The binder covers a surface of ADP-ribose pyrophosphatase YjhB, a NUDIX family enzyme from Rhizobiaceae, made up of a partly hydrophobic stretch of β-sheet, a proline-rich segment near the N-terminus, and a loop leading into a helix.

Target sequence: MTASPPPALASSAIVVRNGRYLLVRRSKPPSADMFAFPGGRAEPGETPAETAVRELFEETGITGSVPVLFATYDLPVDTADGAGGRHFFLSVFRVEADIDAEAVAGDDAASLGWYTAAEIADLPAPPSVRDCIARLEAMRE

Starting design, a 64-residue minibinder: NVSKEELEEIRRKIVKEIRKKYPEAERIEVYFYPSDKVILIVAIIREDEEKGEYKVAFFKIERQ

Structure prediction before any mutation:
């Protein structure tokens, strides 16, 4: 029985500047107040790499380049809609950005920021974000 | 356009190529995501299910 639908595809982008990671604060339940890498669902026809770069721009105004796959996660579907039955497959990319790139002004400034690993340890963040940060920090030794 | 039979042949070719690169993969799952202009193909390559180790490969086929 292989009738299960394909997993929904999502991607996120890790951008590092001066030892700080770009995170977006979620504003809606169930993840309200969670801090995550910029990211979201793939649009039709997008590769995971394309999704990561597009979502980075949409959420932060930063034009990213050279996406390199860093991590993947097989995540359960939120059953809040009552349907259930499929999973998200999350692809996390390291993405380069112009050193002078700036976040989108105004509302986005209140909803995004640059955090050190030490600061992130004190923030509510998903397990995937914590795993990525831990691995990246270990590589900096 | 691409028939189900053609998609299955493509799946077999992709699995064969992935086995060459990842000969010890425990499981290879190939998914098709059709859209108006392309069919996106994603292969999830499970090298060690106990450790949760995954690789991903993706390909596009243009629809005509």
């Amino acid at each position: 029985m292989t009738a299960s639908p394909p997993p929904a595809l999502a991607s996120s982008a890790i951008v590092v500047r001066n030892g700080r990671y770009l995170l977006v604060r979620r504003s809606k339940p169930p993840s309200a107040d969670m801090f995550a890498f910029p990211g979201g669902r793939a649009e039709p026809g997008e590769t995971p790499a394309e999704t990561a770069v597009r979502e980075l721009f949409e959420e932060t105004g930063i034009t990213g380049s050279v996406p390199v796959l860093f991590a993947t996660y097989d995540l359960p579907v939120d059953t809040a809609d009552g349907a259930g039955g499929r999973h998200f497959f999350l692809s996390v990319f390291r993405v380069e950005a112009d050193i002078d790139a700036e976040a989108v002004a105004g509302d986005d400034a209140a909803s995004l920021g640059w955090y050190t690993a030490a600061e992130i340890a004190d923030l509510p963040a998903p397990p995937s974000v914590r795993d990525c940060i831990a691995r990246l920090e270990a590589m900096r030794e | 356009n691409v028939s189900k039979e053609e998609l299955e042949e493509i799946r077999r070719k992709i699995v064969k190529e992935i086995r060459k690169k990842y000969p010890e993969a425990e499981r290879i799952e190939v998914y098709f995501y059709p859209s108006d202009k392309v069919i996106l193909i994603v292969a999830i390559i499970r090298e060690d299910e106990e450790k949760g180790e995954y690789k991903v490969a993706f390909f596009k086929i243009e629809r005509q």

All structures and binding outcomes here are computed predictions, with no measurements behind them.

The binder faces the target with three strands. The first carries Tyr31 and Tyr33, the second Leu40, Val42, Ile44 and Arg46, and the third Tyr54, Val56, Phe58 and Lys60. Each step mutates the parent, meaning the best design so far, and is compared with it.

## Step 1: Tyr31Ile

Scored Tyr31Ile. Predicted verdict: a large loss. In the parent, Tyr31 lies against target Pro6 and Pro7; with isoleucine, the binder cannot be placed reliably. Aromatic rings stack well on prolines, and a branched aliphatic side chain probably cannot supply that flat face.

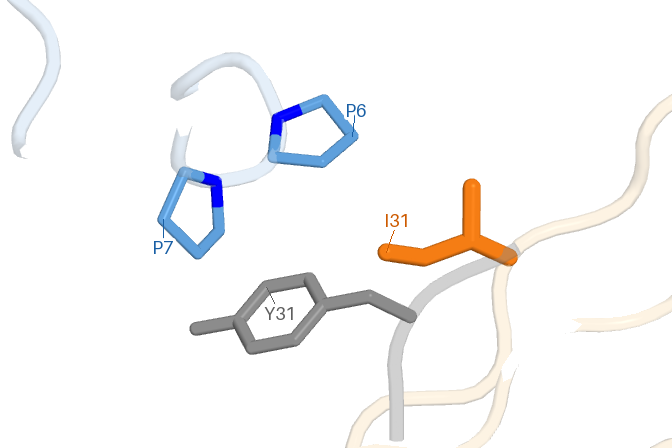
Tyr31Ile overlaid on the parent's pose near target Pro6 and Pro7, with the old side chain gray, the new one orange and target residues blue. Throughout, dashed lines are the polar contacts of just the one model drawn; some don't hold up in repeat predictions, and the text doesn't count them.

## Step 2: Phe58Leu

The predicted effect of Phe58Leu on binding is strongly detrimental. Binder Phe58 rests on target Thr47 and Pro48, where the loop enters the helix, and the mutant has no dependable bound arrangement. Leucine is also hydrophobic, so the ring's size or shape seems to matter.

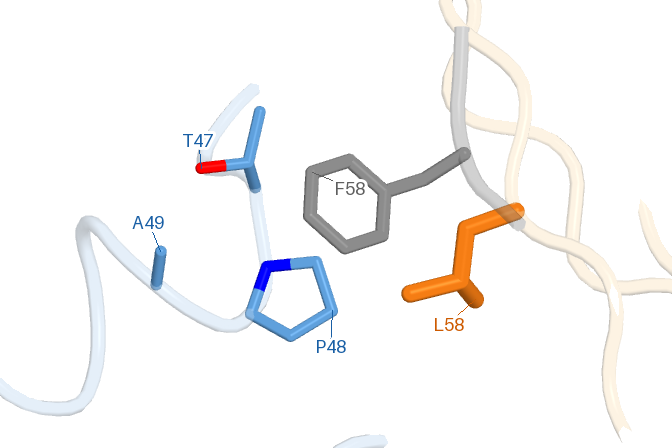
Phe58Leu beside target Thr47, Pro48 and Ala49.

## Step 3: Arg46Lys

Consider Arg46Lys. Relative to the parent, predicted affinity is raised. Arginine forms a salt bridge with target Asp74, whereas lysine finds no lasting partner. Meanwhile binder Tyr54 gains contact with target Phe89, which may outweigh the lost ion pair. Lys46 is carried forward.

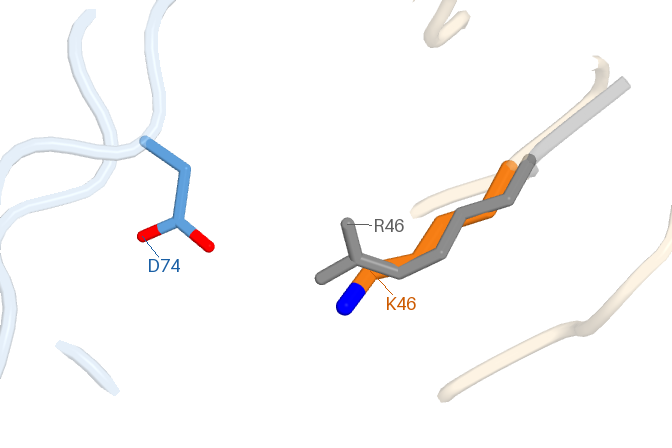
Arg46Lys beside target Asp74.

## Step 4: Val42Leu

The computed affinity conferred by Val42Leu exceeds that of the parent. On the second strand, valine only grazes target Leu9. The longer leucine reaches target Phe89, as binder Phe58 now does too, suggesting a better-filled hydrophobic cluster around that ring. Leu42 joins the parent.

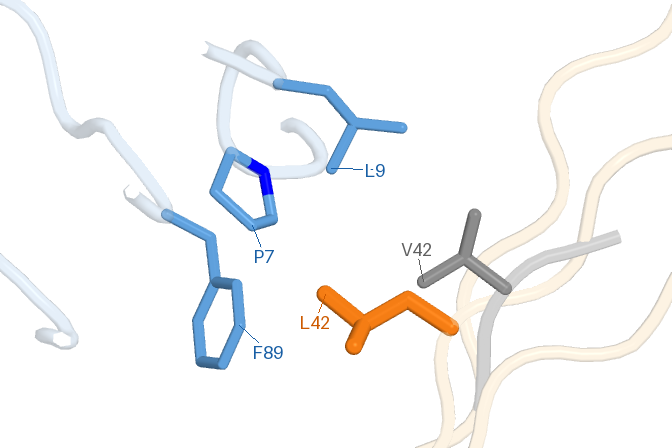
Val42Leu with target Pro7, Leu9 and Phe89.

## Step 5: Tyr54Arg

Under Tyr54Arg, interaction with the target is expected to be strongly disfavored. The parent's Tyr54 hydrogen-bonds to both the backbone and side chain of target Thr72 while leaning on Phe89. Arginine yields no convincing complex, perhaps because a flexible, charged chain cannot do both jobs.

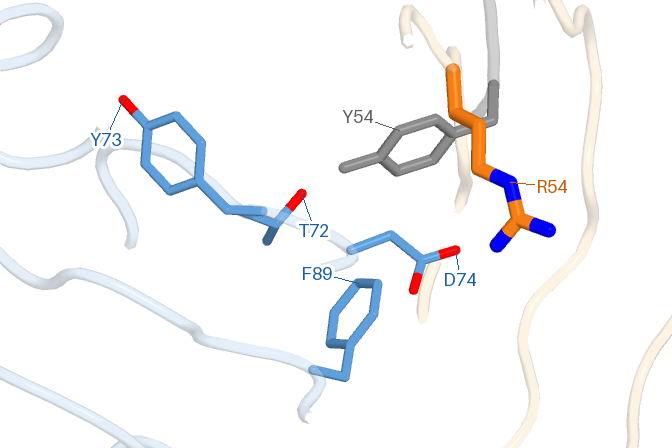
Tyr54Arg overlaid on the parent's pose, with target Thr72, Tyr73, Asp74 and Phe89.

## Step 6: Tyr33Arg

Scored Tyr33Arg. Predicted verdict: a heavy loss. Binder Tyr33 nestles against target Pro6, Pro7 and Leu9 and hydrogen-bonds to the Pro7 backbone. The mutant's placement is uncertain; a positive charge plausibly suits this largely nonpolar spot poorly.

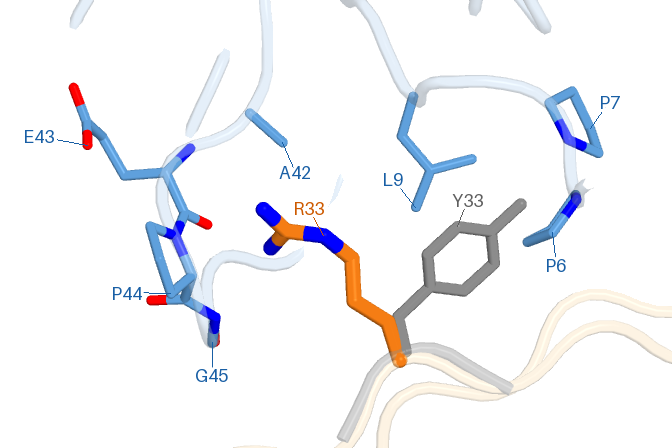
Tyr33Arg overlaid on the parent's pose, with target residues including Pro6, Pro7 and Leu9.

## Step 7: Tyr33Leu

The modelled effect of Tyr33Leu on binding is severely detrimental. Again no reliable complex emerges, so charge cannot be the whole problem at this position. Leucine lacks both the ring that meets the target prolines and a hydroxyl for hydrogen bonding.

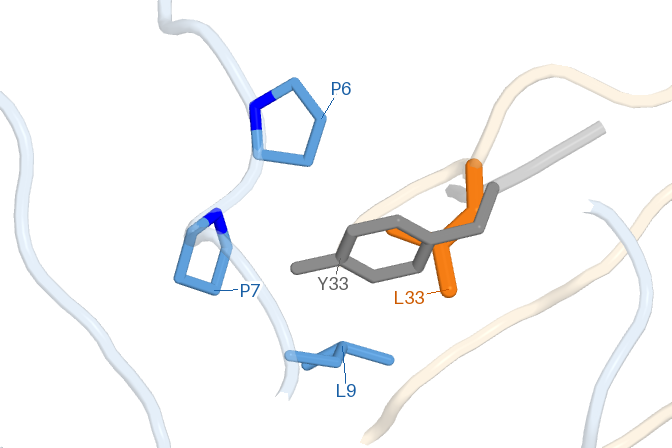
Tyr33Leu with target Pro6, Pro7 and Leu9.

## Step 8: Tyr54Leu

Consider Tyr54Leu. Predicted affinity falls far below the parent's. The hydrogen bonds to target Thr72 and the packing against Phe89 disappear, and leucine makes no consistent contact in their place. Together with step 5, this suggests that the site needs tyrosine's combination of ring and polar tip.

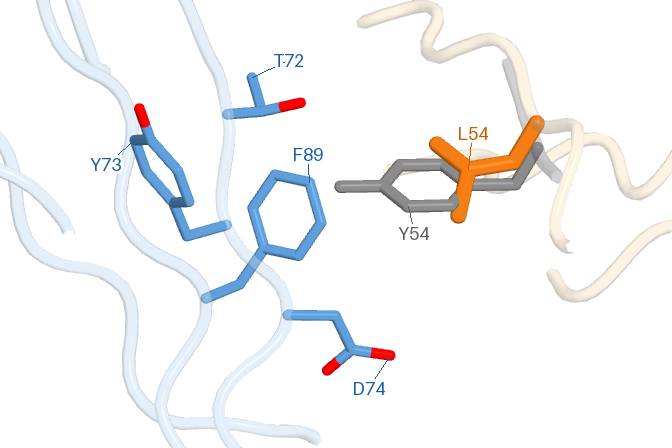
Tyr54Leu with target Thr72, Tyr73, Asp74 and Phe89.

## Step 9: Leu40Gln

The predicted affinity conferred by Leu40Gln roughly equals the parent's. Leucine touches target Thr47; glutamine spreads along Gly45, Glu46 and Thr47, and binder Leu42 picks up target Leu9. This fairly polar loop appears to accept either side chain, but the added contacts bring no clear benefit. Leu40 stays.

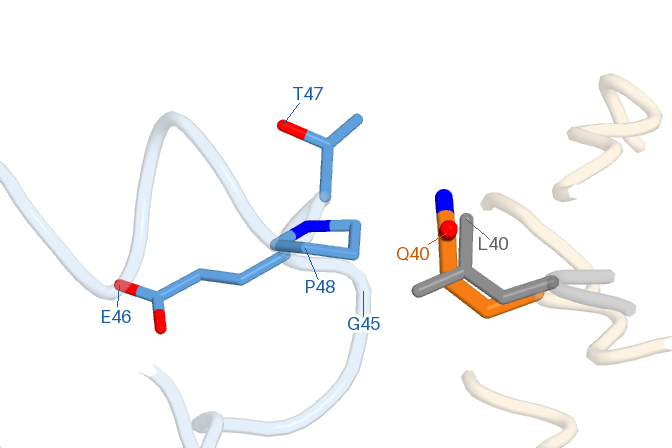
Leu40Gln along target Gly45, Glu46, Thr47 and Pro48.

## Step 10: Phe58Leu and Lys60Asn

Under Phe58Leu with Lys60Asn, interaction is predicted to be strongly disfavored. Leu58 keeps target Pro48 but loses Phe89. Lys60 only brushes target Thr47 and Glu50, and asparagine brushes Thr47 alone. The binder shifts, separating its Ser35, Leu40 and Tyr54 from target Pro44, Thr47 and Phe89, respectively. Step 2 makes the missing ring a likely contributor, though Lys60Asn is not tested alone.

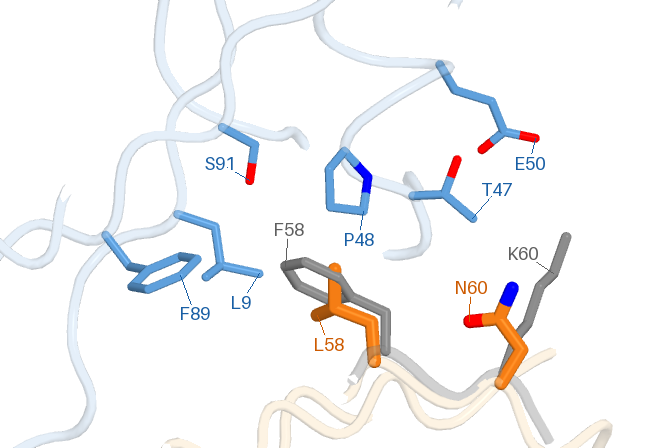
Phe58Leu and Lys60Asn with target residues including Thr47, Pro48, Glu50 and Phe89.

## Step 11: Lys46Arg and Glu47Met

Scored Lys46Arg with Glu47Met. Predicted verdict: a gain. Arg46 restores the salt bridge to target Asp74, while binder position 47 has no persistent target contact as either residue. Since giving up that bridge accompanies a gain in step 3, the contacts do not settle which mutation helps. Both are carried forward.

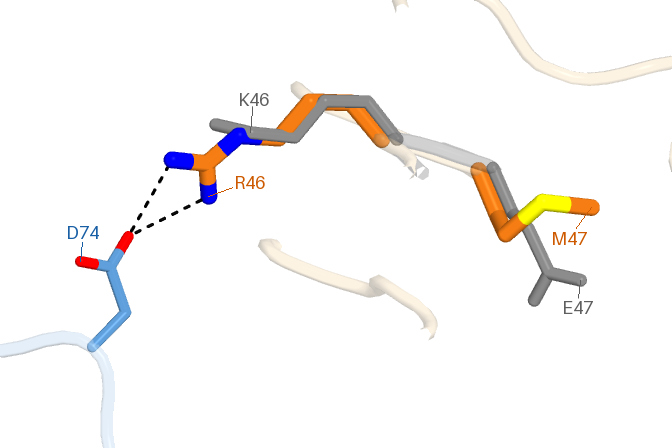
Lys46Arg and Glu47Met with target Asp74.

## Step 12: Tyr33Leu

On the new parent, the predicted effect of Tyr33Leu is strongly detrimental. Leucine still touches target Leu9 but gives up Pro6 and the hydrogen bond to the Pro7 backbone. Hydrophobic contact with Leu9 alone appears insufficient.

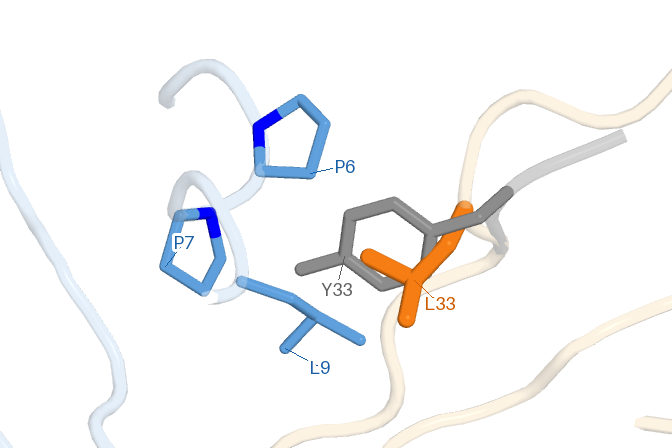
Tyr33Leu beside target Pro6, Pro7 and Leu9.

## Step 13: Tyr31Leu

Consider Tyr31Leu. Relative to the parent, computed affinity is sharply lowered. Without the tyrosine against target Pro6 and Pro7, the binder has no well-defined placement. Leucine and isoleucine fare alike, strengthening the inference that these prolines prefer an aromatic partner.

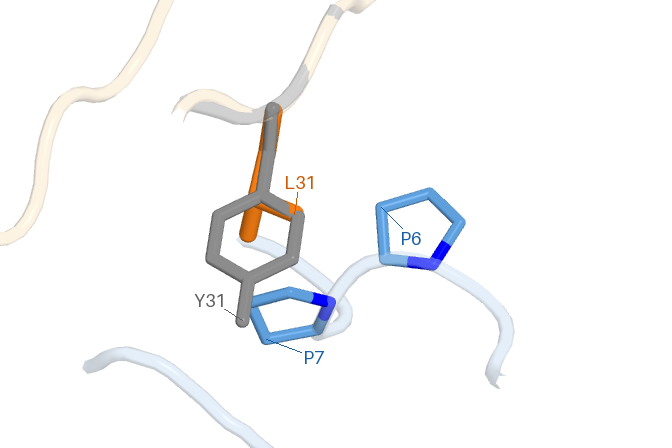
Tyr31Leu overlaid on the parent's pose, with target Pro6 and Pro7.

## Step 14: Leu7Ala

The modelled affinity conferred by Leu7Ala about matches the parent's. Position 7 sits in the binder's first helix, and neither side chain holds a contact with the target, which probably explains the indifference. The parent keeps Leu7.

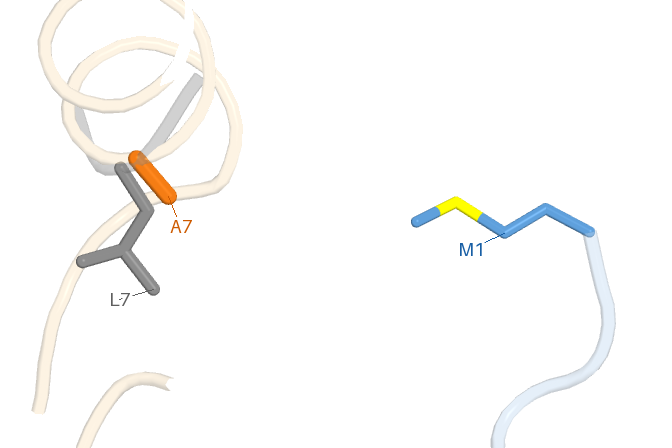
Leu7Ala with target Met1.

## Step 15: Leu40Lys and Leu42Phe

Under Leu40Lys with Leu42Phe, interaction is expected to be heavily disfavored. Leu40 lies along target Gly45, Glu46 and Thr47, whereas lysine scarcely reaches Gly45. Phe42 keeps target Phe89 and adds Leu9 and Pro48, but the binder moves. Its Ser35 and Val38 leave target Pro44 and Gly45, and its Tyr54 loses a hydrogen bond to the target Asp74 backbone. The larger ring may act as a wedge, or lysine may fit the loop poorly; the two cannot be separated here.

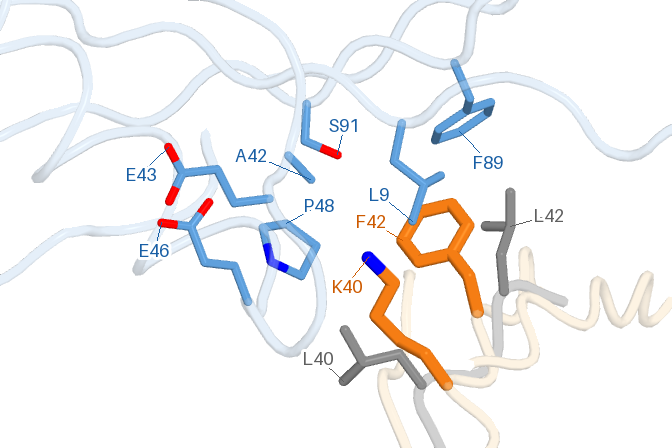
Leu40Lys and Leu42Phe with target residues including Leu9, Glu46, Pro48 and Phe89.

## Step 16: Val38Leu

Scored Val38Leu. Predicted verdict: about neutral. Either side chain on the second strand rests against target Gly45, and with the mutation binder Leu40 loses target Thr47. The extra carbon seems to find nothing useful to cover, and Val38 stays.

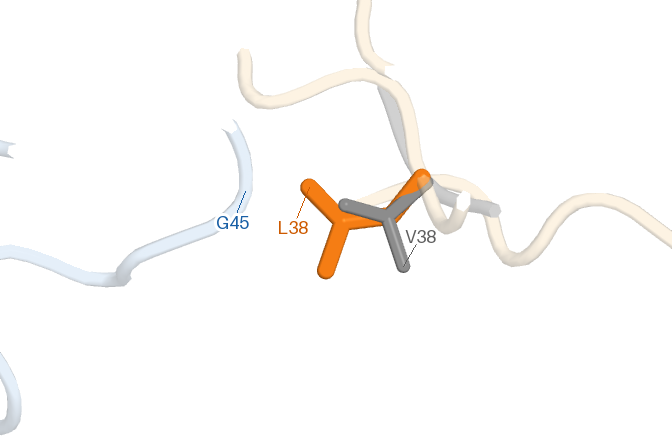
Val38Leu beside target Gly45.

## Step 17: Tyr33Gln

The computed effect of Tyr33Gln on binding is strongly detrimental. Glutamine preserves the hydrogen bond to the target Pro7 backbone and the contact with Leu9, yet loses Pro6. As leucine also loses Pro6 in step 12, the ring's coverage of this proline looks important.

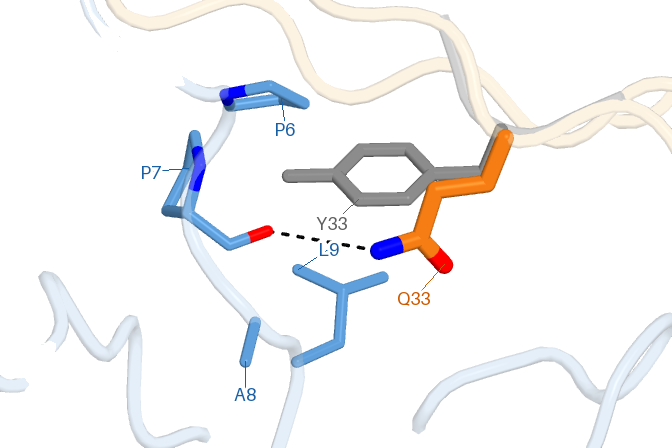
Tyr33Gln with target Pro6, Pro7, Ala8 and Leu9.

## Step 18: Tyr33Leu and Lys60Glu

Consider Tyr33Leu with Lys60Glu. Predicted affinity is greatly lowered relative to the parent. There, Tyr33 engages target Pro6, Pro7 and Leu9 while Lys60 only skims Thr47; the double mutant cannot be positioned with confidence. Tyr33Leu alone causes a large loss on this parent, so the glutamate's contribution is unknown.

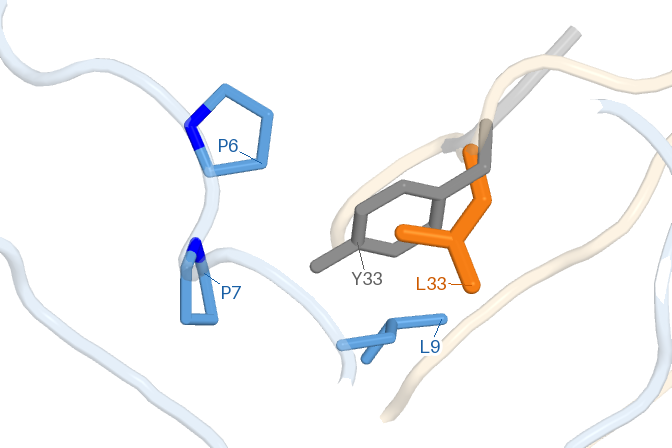
Tyr33Leu overlaid on the parent's pose, with target Pro6, Pro7 and Leu9.

## Step 19: Tyr33Met and Phe58Asn

The predicted affinity conferred by Tyr33Met with Phe58Asn trails the parent's by a wide margin. One ring is removed from target Pro6 and Leu9, the other from Pro48 and Phe89, and no trustworthy complex remains. Both positions are sensitive in earlier steps, so either mutation could be responsible.

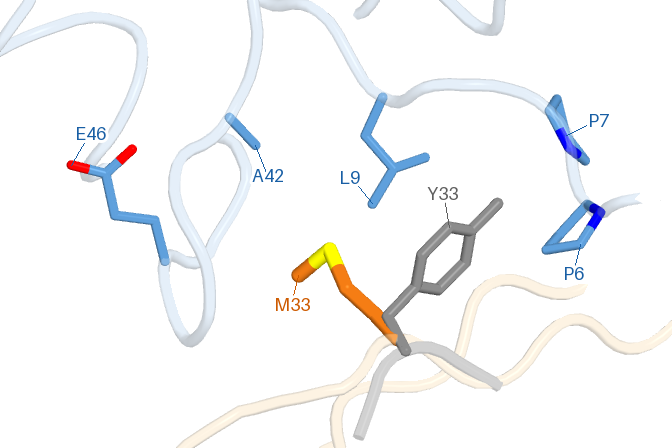
Tyr33Met overlaid on the parent's pose, with target residues including Pro6, Pro7 and Leu9.

## The resulting design

The best design is the one from step 11: NVSKEELEEIRRKIVKEIRKKYPEAERIEVYFYPSDKVILILAIIRMDEEKGEYKVAFFKIERQ

It is predicted to bind far better than the starting design, from which it differs by Val42Leu and Glu47Met, position 46 having returned to arginine.

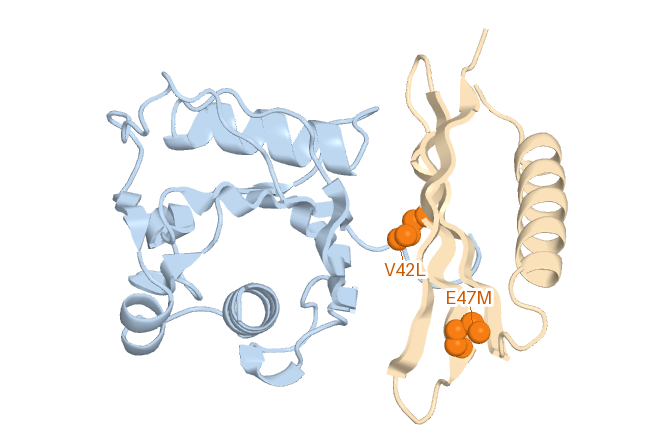
The whole final complex, with the target pale blue, the binder pale orange and the side chains that differ from the start as orange spheres.

The predictions favor a binder that presents four aromatic side chains to this target. Tyr31 covers target Pro6 and Pro7. Tyr33 meets target Pro6 and Leu9 and hydrogen-bonds to the Pro7 backbone. Tyr54 combines packing against target Phe89 with hydrogen bonds to Thr72 and the Asp74 backbone. Phe58 spans target Pro48 and Phe89.

Around target Phe89, the favored design also places aliphatic Leu42, Ile44 and Val56, with leucine preferred to valine at 42. Along the target's Gly45 to Thr47 loop there is more freedom: binder position 38 accepts valine or leucine, and 40 accepts leucine or glutamine. The salt bridge from Arg46 to target Asp74 is present but appears dispensable.

The changes to avoid, according to the predictions, are nonaromatic replacements for any of the four rings, even one that keeps a hydrogen bond, and the pairing of lysine at 40 with phenylalanine at 42.